# A nanobody against a BadM/Rrf2 family regulator

The target is a BadM/Rrf2 family transcriptional regulator from Thermanaerovibrio acidaminovorans, possibly one domain of it.

Target sequence: MGNVIRFSEATSIALHACLLLSAPGAGRMTSGELASRIGASEAHLSKVVQHLTRAGILRSKSGPGGGVELAADPSRLKLLDVYEAMEGKSSKGGCPLGKGLCPFGGRCLFGGLMGRVEDQVLDFLARTTLGDFWKGERQFVD

Starting nanobody: QVQLVESGGGLVQAGGSLRLSCAASGSISSFFFVGWYRQAPGKQRELVAAIVSTDFIVYADSVKGRFTLSRDNAKNTVYLQMNSLKPEDTAVYYCNVRGSRNYWGQGTQVTVSS

Modelled complex:
């Protein structure tokens, strides 16, 4: 099914990987285990892990018993931190039809809808941590 | 809409066992998260056990080795086998499933007497 709003595949992989690695008692997982559980190619996951490691969100250990683990405290790791590690710093008020001045002379084709939707998504990402998911906080259970 | 009905709670002596069931009105195999939380009076709700992404099972440290989570997809039912029960396991136990929508059961009381 096609959704009107989607994250990039890389960002979707990043969010799901961080979620699984933040589970109580999860510890380290191999890239193969993680890729299998997310339903992603191991090659694509590996690139995502590199980005998240450079951002200080994940940590890798090579060799026997090695794998990927969360480097950040899940009670403080915001979904926005993961999103921005993959997409770069977010800014408010983007327009899907272009940047800068609106080509419709200040009248939005969507009546401002896309800006309101983007603001709501960014607000949710900014206030929600991975730990909130596992604790069953209201934004994940309602 | 999916409805969840918990059963199997009750009063039991310490050291005893109970098996909780959560029957869903629809398929549970499509949910990313299927599991149990509990809340004791005056305490925050806490995760007990969950199945994530079909085969990744998570247990709270306080219940590892004593509780076993399982499911029967043909019956759309999740089970929590609780062995070696302790008074500190006394709580209302809630079934929770999460996917595109999130659902909670009404809860079932488990009381463990010393």
């Amino acid at each position: 099914m096609g959704n009107v709003i989607r994250f990039s595949e890389a960002t979707s992989i990043a969010l799901h990987a961080c979620l699984l690695l933040s589970a109580p008692g999860a510890g380290r997982m191999t890239s193969g285990e993680l890729a299998s559980r997310i339903g992603a190619s191991e090659a694509h996951l590996s690139k995502v892990v590199q980005h998240l490691t450079r951002a200080g969100i994940l940590r890798s250990k090579s060799g026997p018993g090695g794998g990927v683990e969360l480097a950040a405290d899940p009670s403080r790791l915001k979904l926005l931190d993961v999103y921005e590690a993959m997409e770069g710093k977010s800014s408010k008020g983007g327009c899907p039809l272009g940047k800068g001045l609106c080509p419709f002379g200040g009248r939005c084709l969507f009546g401002g809808l896309m800006g309101r939707v983007e603001d709501q998504v960014l607000d949710f990402l900014a206030r929600t941590t991975l730990g909130d998911f596992w604790k069953g906080e209201r934004q994940f259970v309602d | 809409q999916v409805q969840l009905v918990e059963s199997g709670g009750g009063l039991v002596q310490a050291g005893g066992s109970l098996r909780l069931s959560c029957a869903a009105s629809g398929s549970i195999s499509s949910f990313f998260f299927v599991g149990w939380y509990r809340q004791a009076p005056g305490k925050q709700r806490e995760l007990v056990a969950a199945i994530v992404s079909t085969d990744f099972i998570v247990y709270a440290d306080s219940v590892k080795g004593r509780f076993t989570l399982s499911r029967d997809n043909a019956k759309n039912t999740v089970y929590l086998q609780m062995n070696s029960l302790k008074p500190e396991d006394t709580a209302v136990y809630y079934c929770n499933v999460r996917g595109s929508r999130n659902y909670w059961g009404q809860g079932t009381q488990v009381t463990v007497s010393s």

The site combines helical residues, including H16, L19, L20, R37, F133 and W134, with loop residues around P24 and from K135 to D142. Numbering runs sequentially along each chain, without an antibody scheme. All structures and binding effects are computed and would need experimental confirmation.

Initially, the binder's CDR1 meets target F133, CDR2 covers the surface around L20 and R37, and CDR3 reaches F133, F140 and V141. Framework residues Y37, R45 and W104 hydrogen-bond to the target backbone. Each trial mutates the best design so far and is compared with it.

## Trial 1: V52I+R98A

The modelled complex with the binder bearing V52I+R98A is likely looser than with the starting design. In CDR2, I52 keeps valine's contact with target W134 and adds L20, though binder V58 loses W134. In CDR3, alanine gives up R98's packing on target F133 and hydrogen bond to its backbone, a plausible cost.

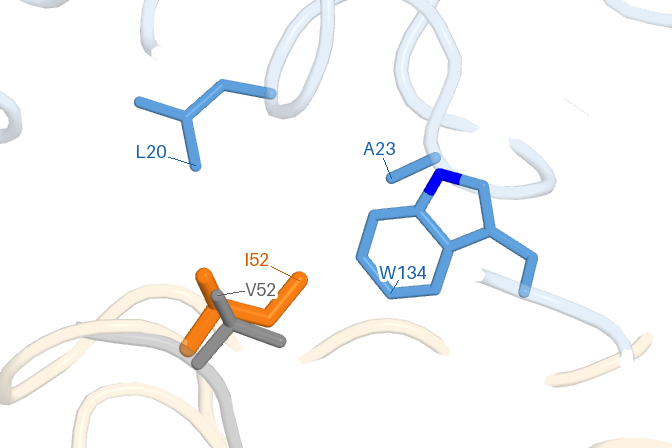
V52I beside target L20, A23 and W134, with the old side chain gray, the new one orange and target residues blue. Throughout, dashed lines are the polar contacts of just the one model drawn; the text counts only contacts that most of the models share.

## Trial 2: R98D+N102G

The R98D+N102G variant is predicted to bind much less strongly. It yields no reliable placement, so its contacts are unknown. Aspartate shortens the side chain facing target F133 and reverses its charge, while glycine removes the CDR3 asparagine that lies against F140 and V141.

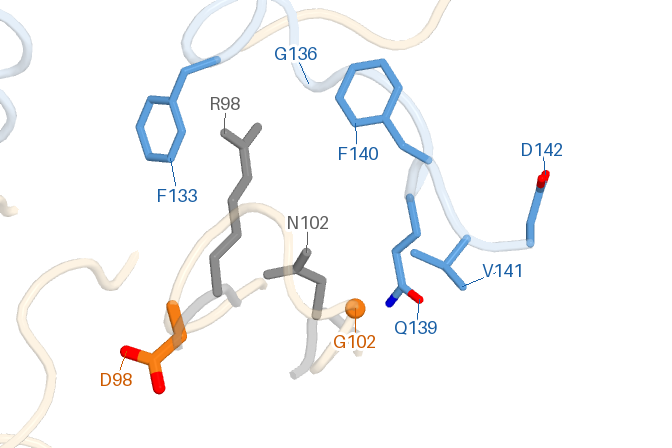
R98D+N102G near target F133, F140 and V141.

## Trial 3: F33Y+R98D

Following F33Y+R98D, the complex is predicted to be far less stable. Its arrangement is uncertain. Tyrosine adds a hydroxyl to the CDR1 ring that rests on target F133 and W134. The recurrence of R98D casts suspicion on the aspartate without isolating it.

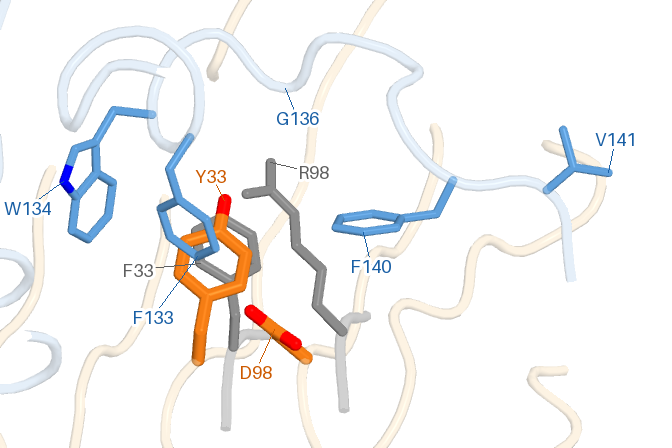
F33Y+R98D near target F133 and W134.

## Trial 4: F33V+V58W

Per the model, F33V+V58W probably impairs recognition of the target severely. No dependable structure emerges. Valine may be too small to replace F33 against target F133 and W134, while tryptophan may crowd the CDR2 position beside P24 and W134.

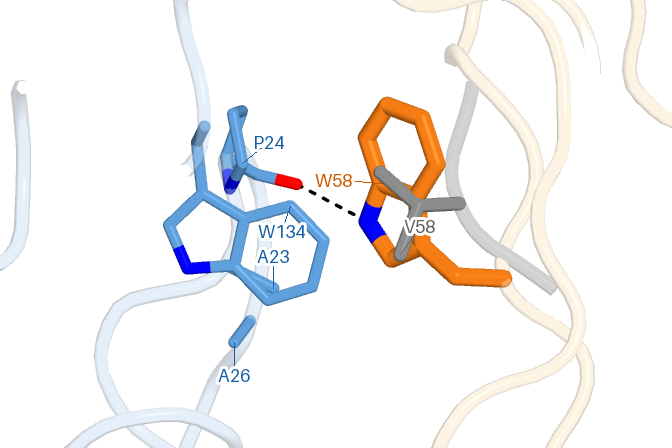
V58W near target P24 and W134.

## Trial 5: F56D+R98G

The complex with the binder bearing F56D+R98G is expected to be far looser. The model cannot position this variant with confidence. In CDR2, F56 spreads over target L20, A23, A26, M29 and R37, a largely nonpolar surface that should suit aspartate poorly. Glycine also removes the side chain facing F133.

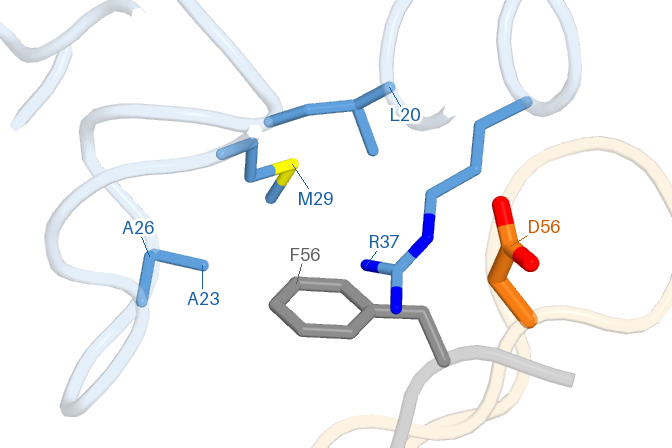
F56D near target L20, M29 and R37.

## Trial 6: V52I+N102G

The V52I+N102G variant is predicted to bind about as strongly as the starting design, which is retained. I52 still rests on target W134. G102 loses the hydrogen bond to the F140 backbone and only grazes V141; binder F32 also leaves L19, and V58 leaves W134. Both mutations appear tolerable, suggesting that the changes at position 98 drive the losses in trials 1 and 2.

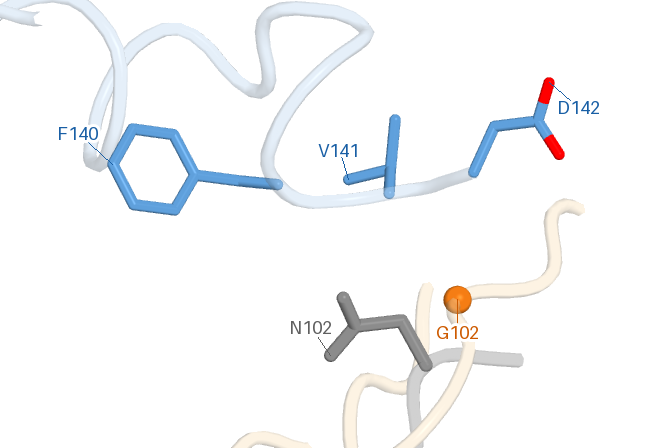
N102G near target F140, V141 and D142.

## Trial 7: F33Y+V52T

Following F33Y+V52T, the complex is expected to be less stable. Y33 preserves the packing on target F133 and W134, but T52 loses W134, and new contacts from binder T54 to target R37 do not compensate. Each mutation brings a hydroxyl into nonpolar surroundings, which may be costly to bury.

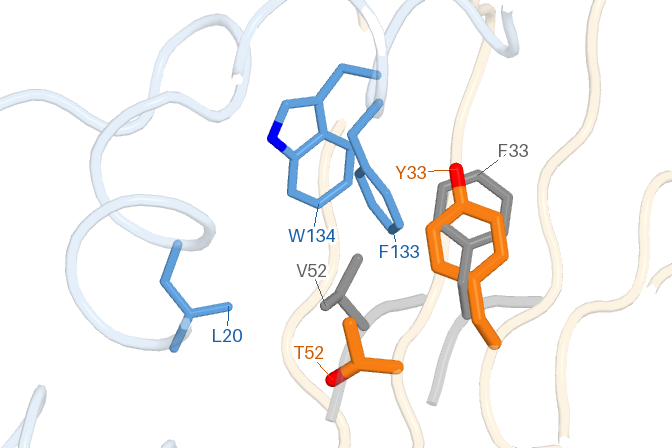
F33Y+V52T near target L20, F133 and W134.

## Trial 8: F56G+V58L

Per the model, F56G+V58L probably weakens recognition sharply. The binding geometry is unresolved. Glycine strips away the ring covering target L20 and M29, a likely liability, although the larger leucine beside P24 and W134 may contribute.

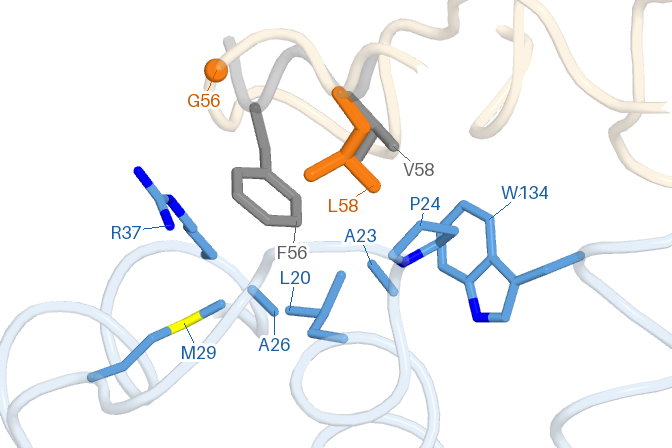
F56G+V58L, laid onto the earlier design's pose, near target L20, P24, M29 and W134.

## Trial 9: D55E+F56V

The modelled complex with the binder bearing D55E+F56V is likely looser. Glutamate keeps the negative charge in CDR2, yet loses the salt bridge to target R37. V56 touches L20 and R37 but no longer reaches A23, A26 or M29. Binder F32 and R98 also lose packing, while K64 gains a hydrogen bond to the target G25 backbone. Side-chain reach appears to matter at both mutated positions.

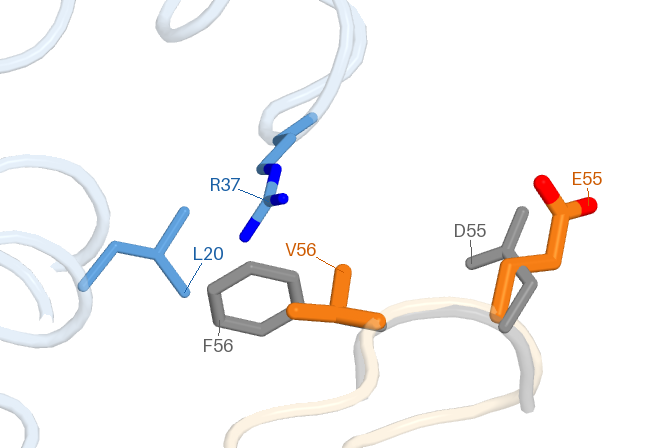
D55E+F56V near target L20 and R37, with the old binder laid onto the new pose.

## Trial 10: F32S+N102D

The F32S+N102D variant is predicted to bind less strongly. In CDR1, serine abandons the packing on target L19 and F133. D102 loses F140 and merely brushes Q139 and V141, and binder R98 stops packing on F133. Reduced coverage of these nonpolar side chains may explain the decline.

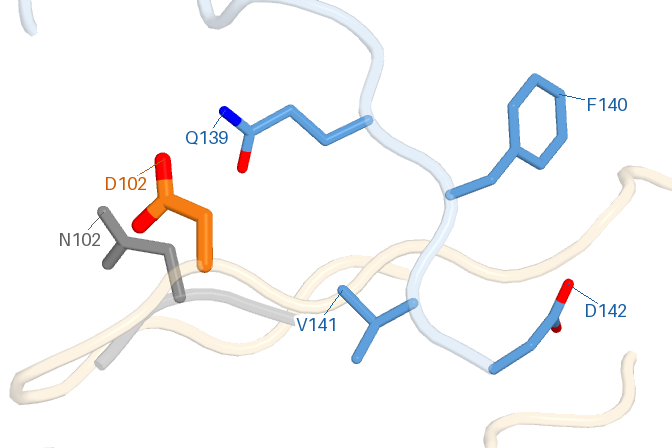
N102D near target Q139, F140 and V141.

## Trial 11: V52L+R98F

Following V52L+R98F, the complex is predicted to be much less stable. There is no trustworthy structure to inspect. Leucine changes the branching beside target W134, and phenylalanine puts a rigid, neutral ring where a flexible, positive chain meets F133. Either could be responsible.

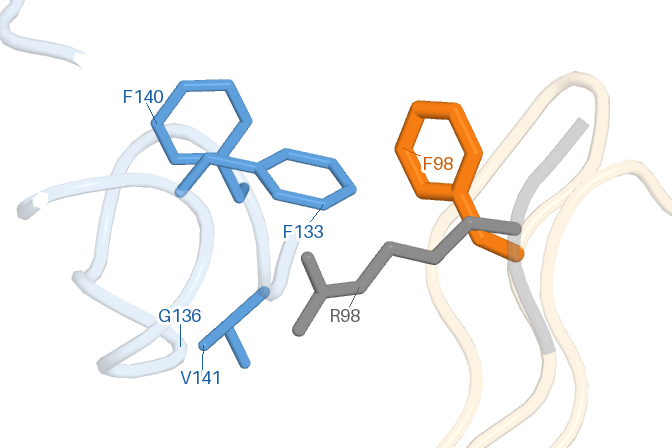
R98F near target F133, G136 and F140.

## Trial 12: S53Y+N102I

Per the model, S53Y+N102I probably enhances recognition of the target. In CDR2, serine's hydrogen bond to the target R37 backbone gives way to a tyrosine that packs on H16 and L20 and hydrogen-bonds to H16. I102 keeps the packing on F140 but loses its backbone hydrogen bond and V141, and binder F32 leaves L19. Tyrosine's added coverage is a plausible gain, though its share cannot be separated from isoleucine's. Both mutations are carried forward.

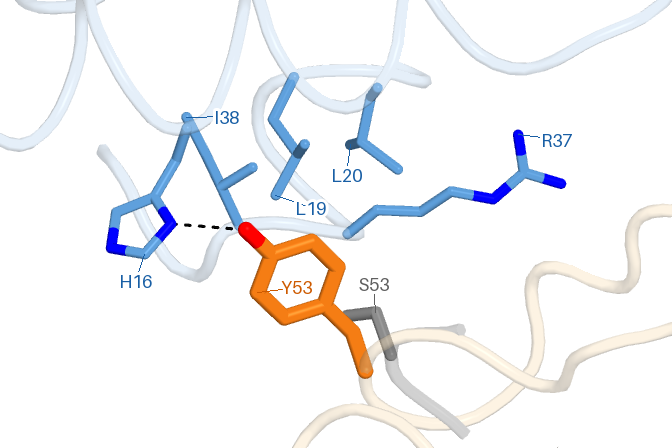
S53Y near target H16, L20 and R37.

## Trial 13: F32Y+F56I

The complex with the binder bearing F32Y+F56I is expected to be far looser than with the best design so far. Y32 still meets target F133, but I56 keeps only L20 and R37, losing A23 and M29. Binder D55 loses its salt bridge and V58 leaves P24, although L47 gains W134. As with valine, a branched aliphatic chain seems unable to replace the ring at 56.

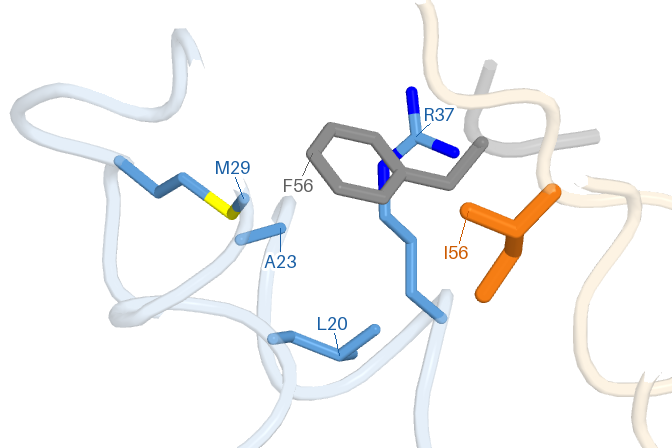
F56I near target L20, A23, M29 and R37.

## Trial 14: F32L+R101Y

The F32L+R101Y variant is predicted to bind about as strongly as the best design so far, and is not adopted. L32 leaves target F133 and only skims H16, while binder F56 gains A26. CDR3 position 101 has no persistent target contact with either side chain. An aromatic ring at 32 appears dispensable.

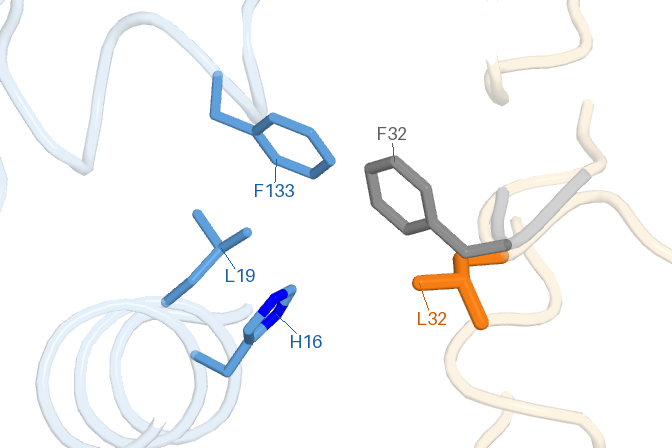
F32L near target H16, L19 and F133.

## Trial 15: F32I+R98K

Following F32I+R98K, the complex is predicted to be more stable. Both new side chains keep the packing on target F133, although lysine lacks arginine's hydrogen bond to its backbone. Binder F56 gains A26 and V58 loses W134. These contacts do not clearly explain the gain, but lysine preserves the long, positive chain that the other substitutions at 98 remove. Both mutations are carried forward.

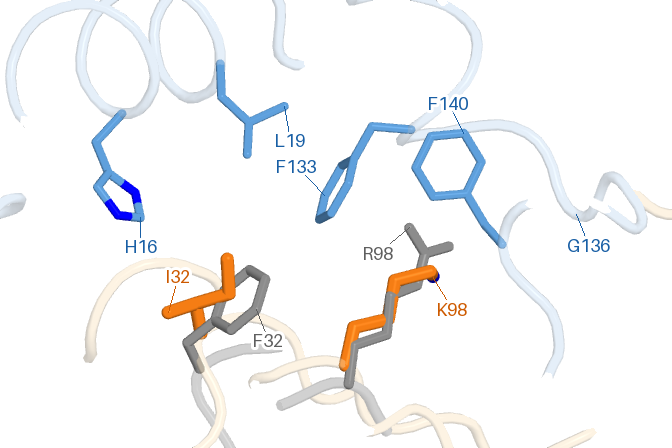
F32I+R98K near target H16, L19 and F133.

## Trial 16: V52L+I102K

Per the model, V52L+I102K probably impairs recognition greatly. L52 still touches target W134, and binder L47 gains that contact, but V58 loses P24. K102 trades isoleucine's packing on F140 for glancing contacts with Q139, F140 and D142. Since even glycine appears tolerated at 102 earlier, lost packing alone may not explain this; the new charge or the leucine could be at fault.

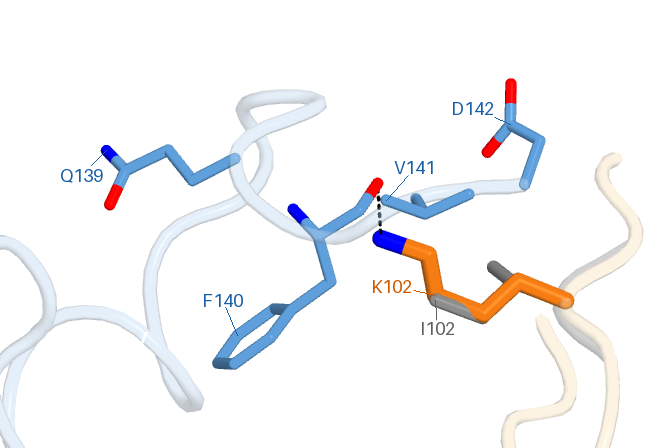
I102K near target Q139, F140 and D142.

## What the target wants from a binder

The best design overall, from trial 15, carries F32I+S53Y+R98K+N102I. It is predicted to bind far better than the starting nanobody, with a confidently modelled interface.

Final nanobody: QVQLVESGGGLVQAGGSLRLSCAASGSISSFIFVGWYRQAPGKQRELVAAIVYTDFIVYADSVKGRFTLSRDNAKNTVYLQMNSLKPEDTAVYYCNVKGSRIYWGQGTQVTVSS

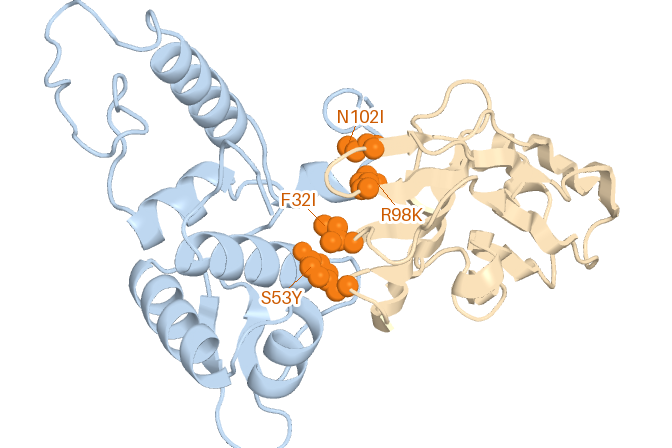
The final complex, with the target pale blue, the binder pale orange and side chains that differ from the start as orange spheres.

The predictions favor aromatic coverage from CDR2. Binder F56 spans target L20, A26, M29 and R37, while Y53 lies against H16, L20, R37 and I38 and hydrogen-bonds to H16. Aspartate at 55 supplies the salt bridge to R37.

Around target F133 and W134, they favor phenylalanine at 33, valine or isoleucine at 52, a nonpolar residue such as isoleucine at 32, and lysine or arginine at 98. Valine at 58 suits P24, and isoleucine at 102 suits F140. The untested framework residues Y37, R45, L47 and W104 complete the interface.

The modelled results discourage removing the ring at 56, replacing the long positive chain at 98, enlarging 58, changing F33 or D55, putting leucine or threonine at 52 or serine at 32, and charging 102. Because every trial pairs mutations, these preferences for individual positions remain inferences.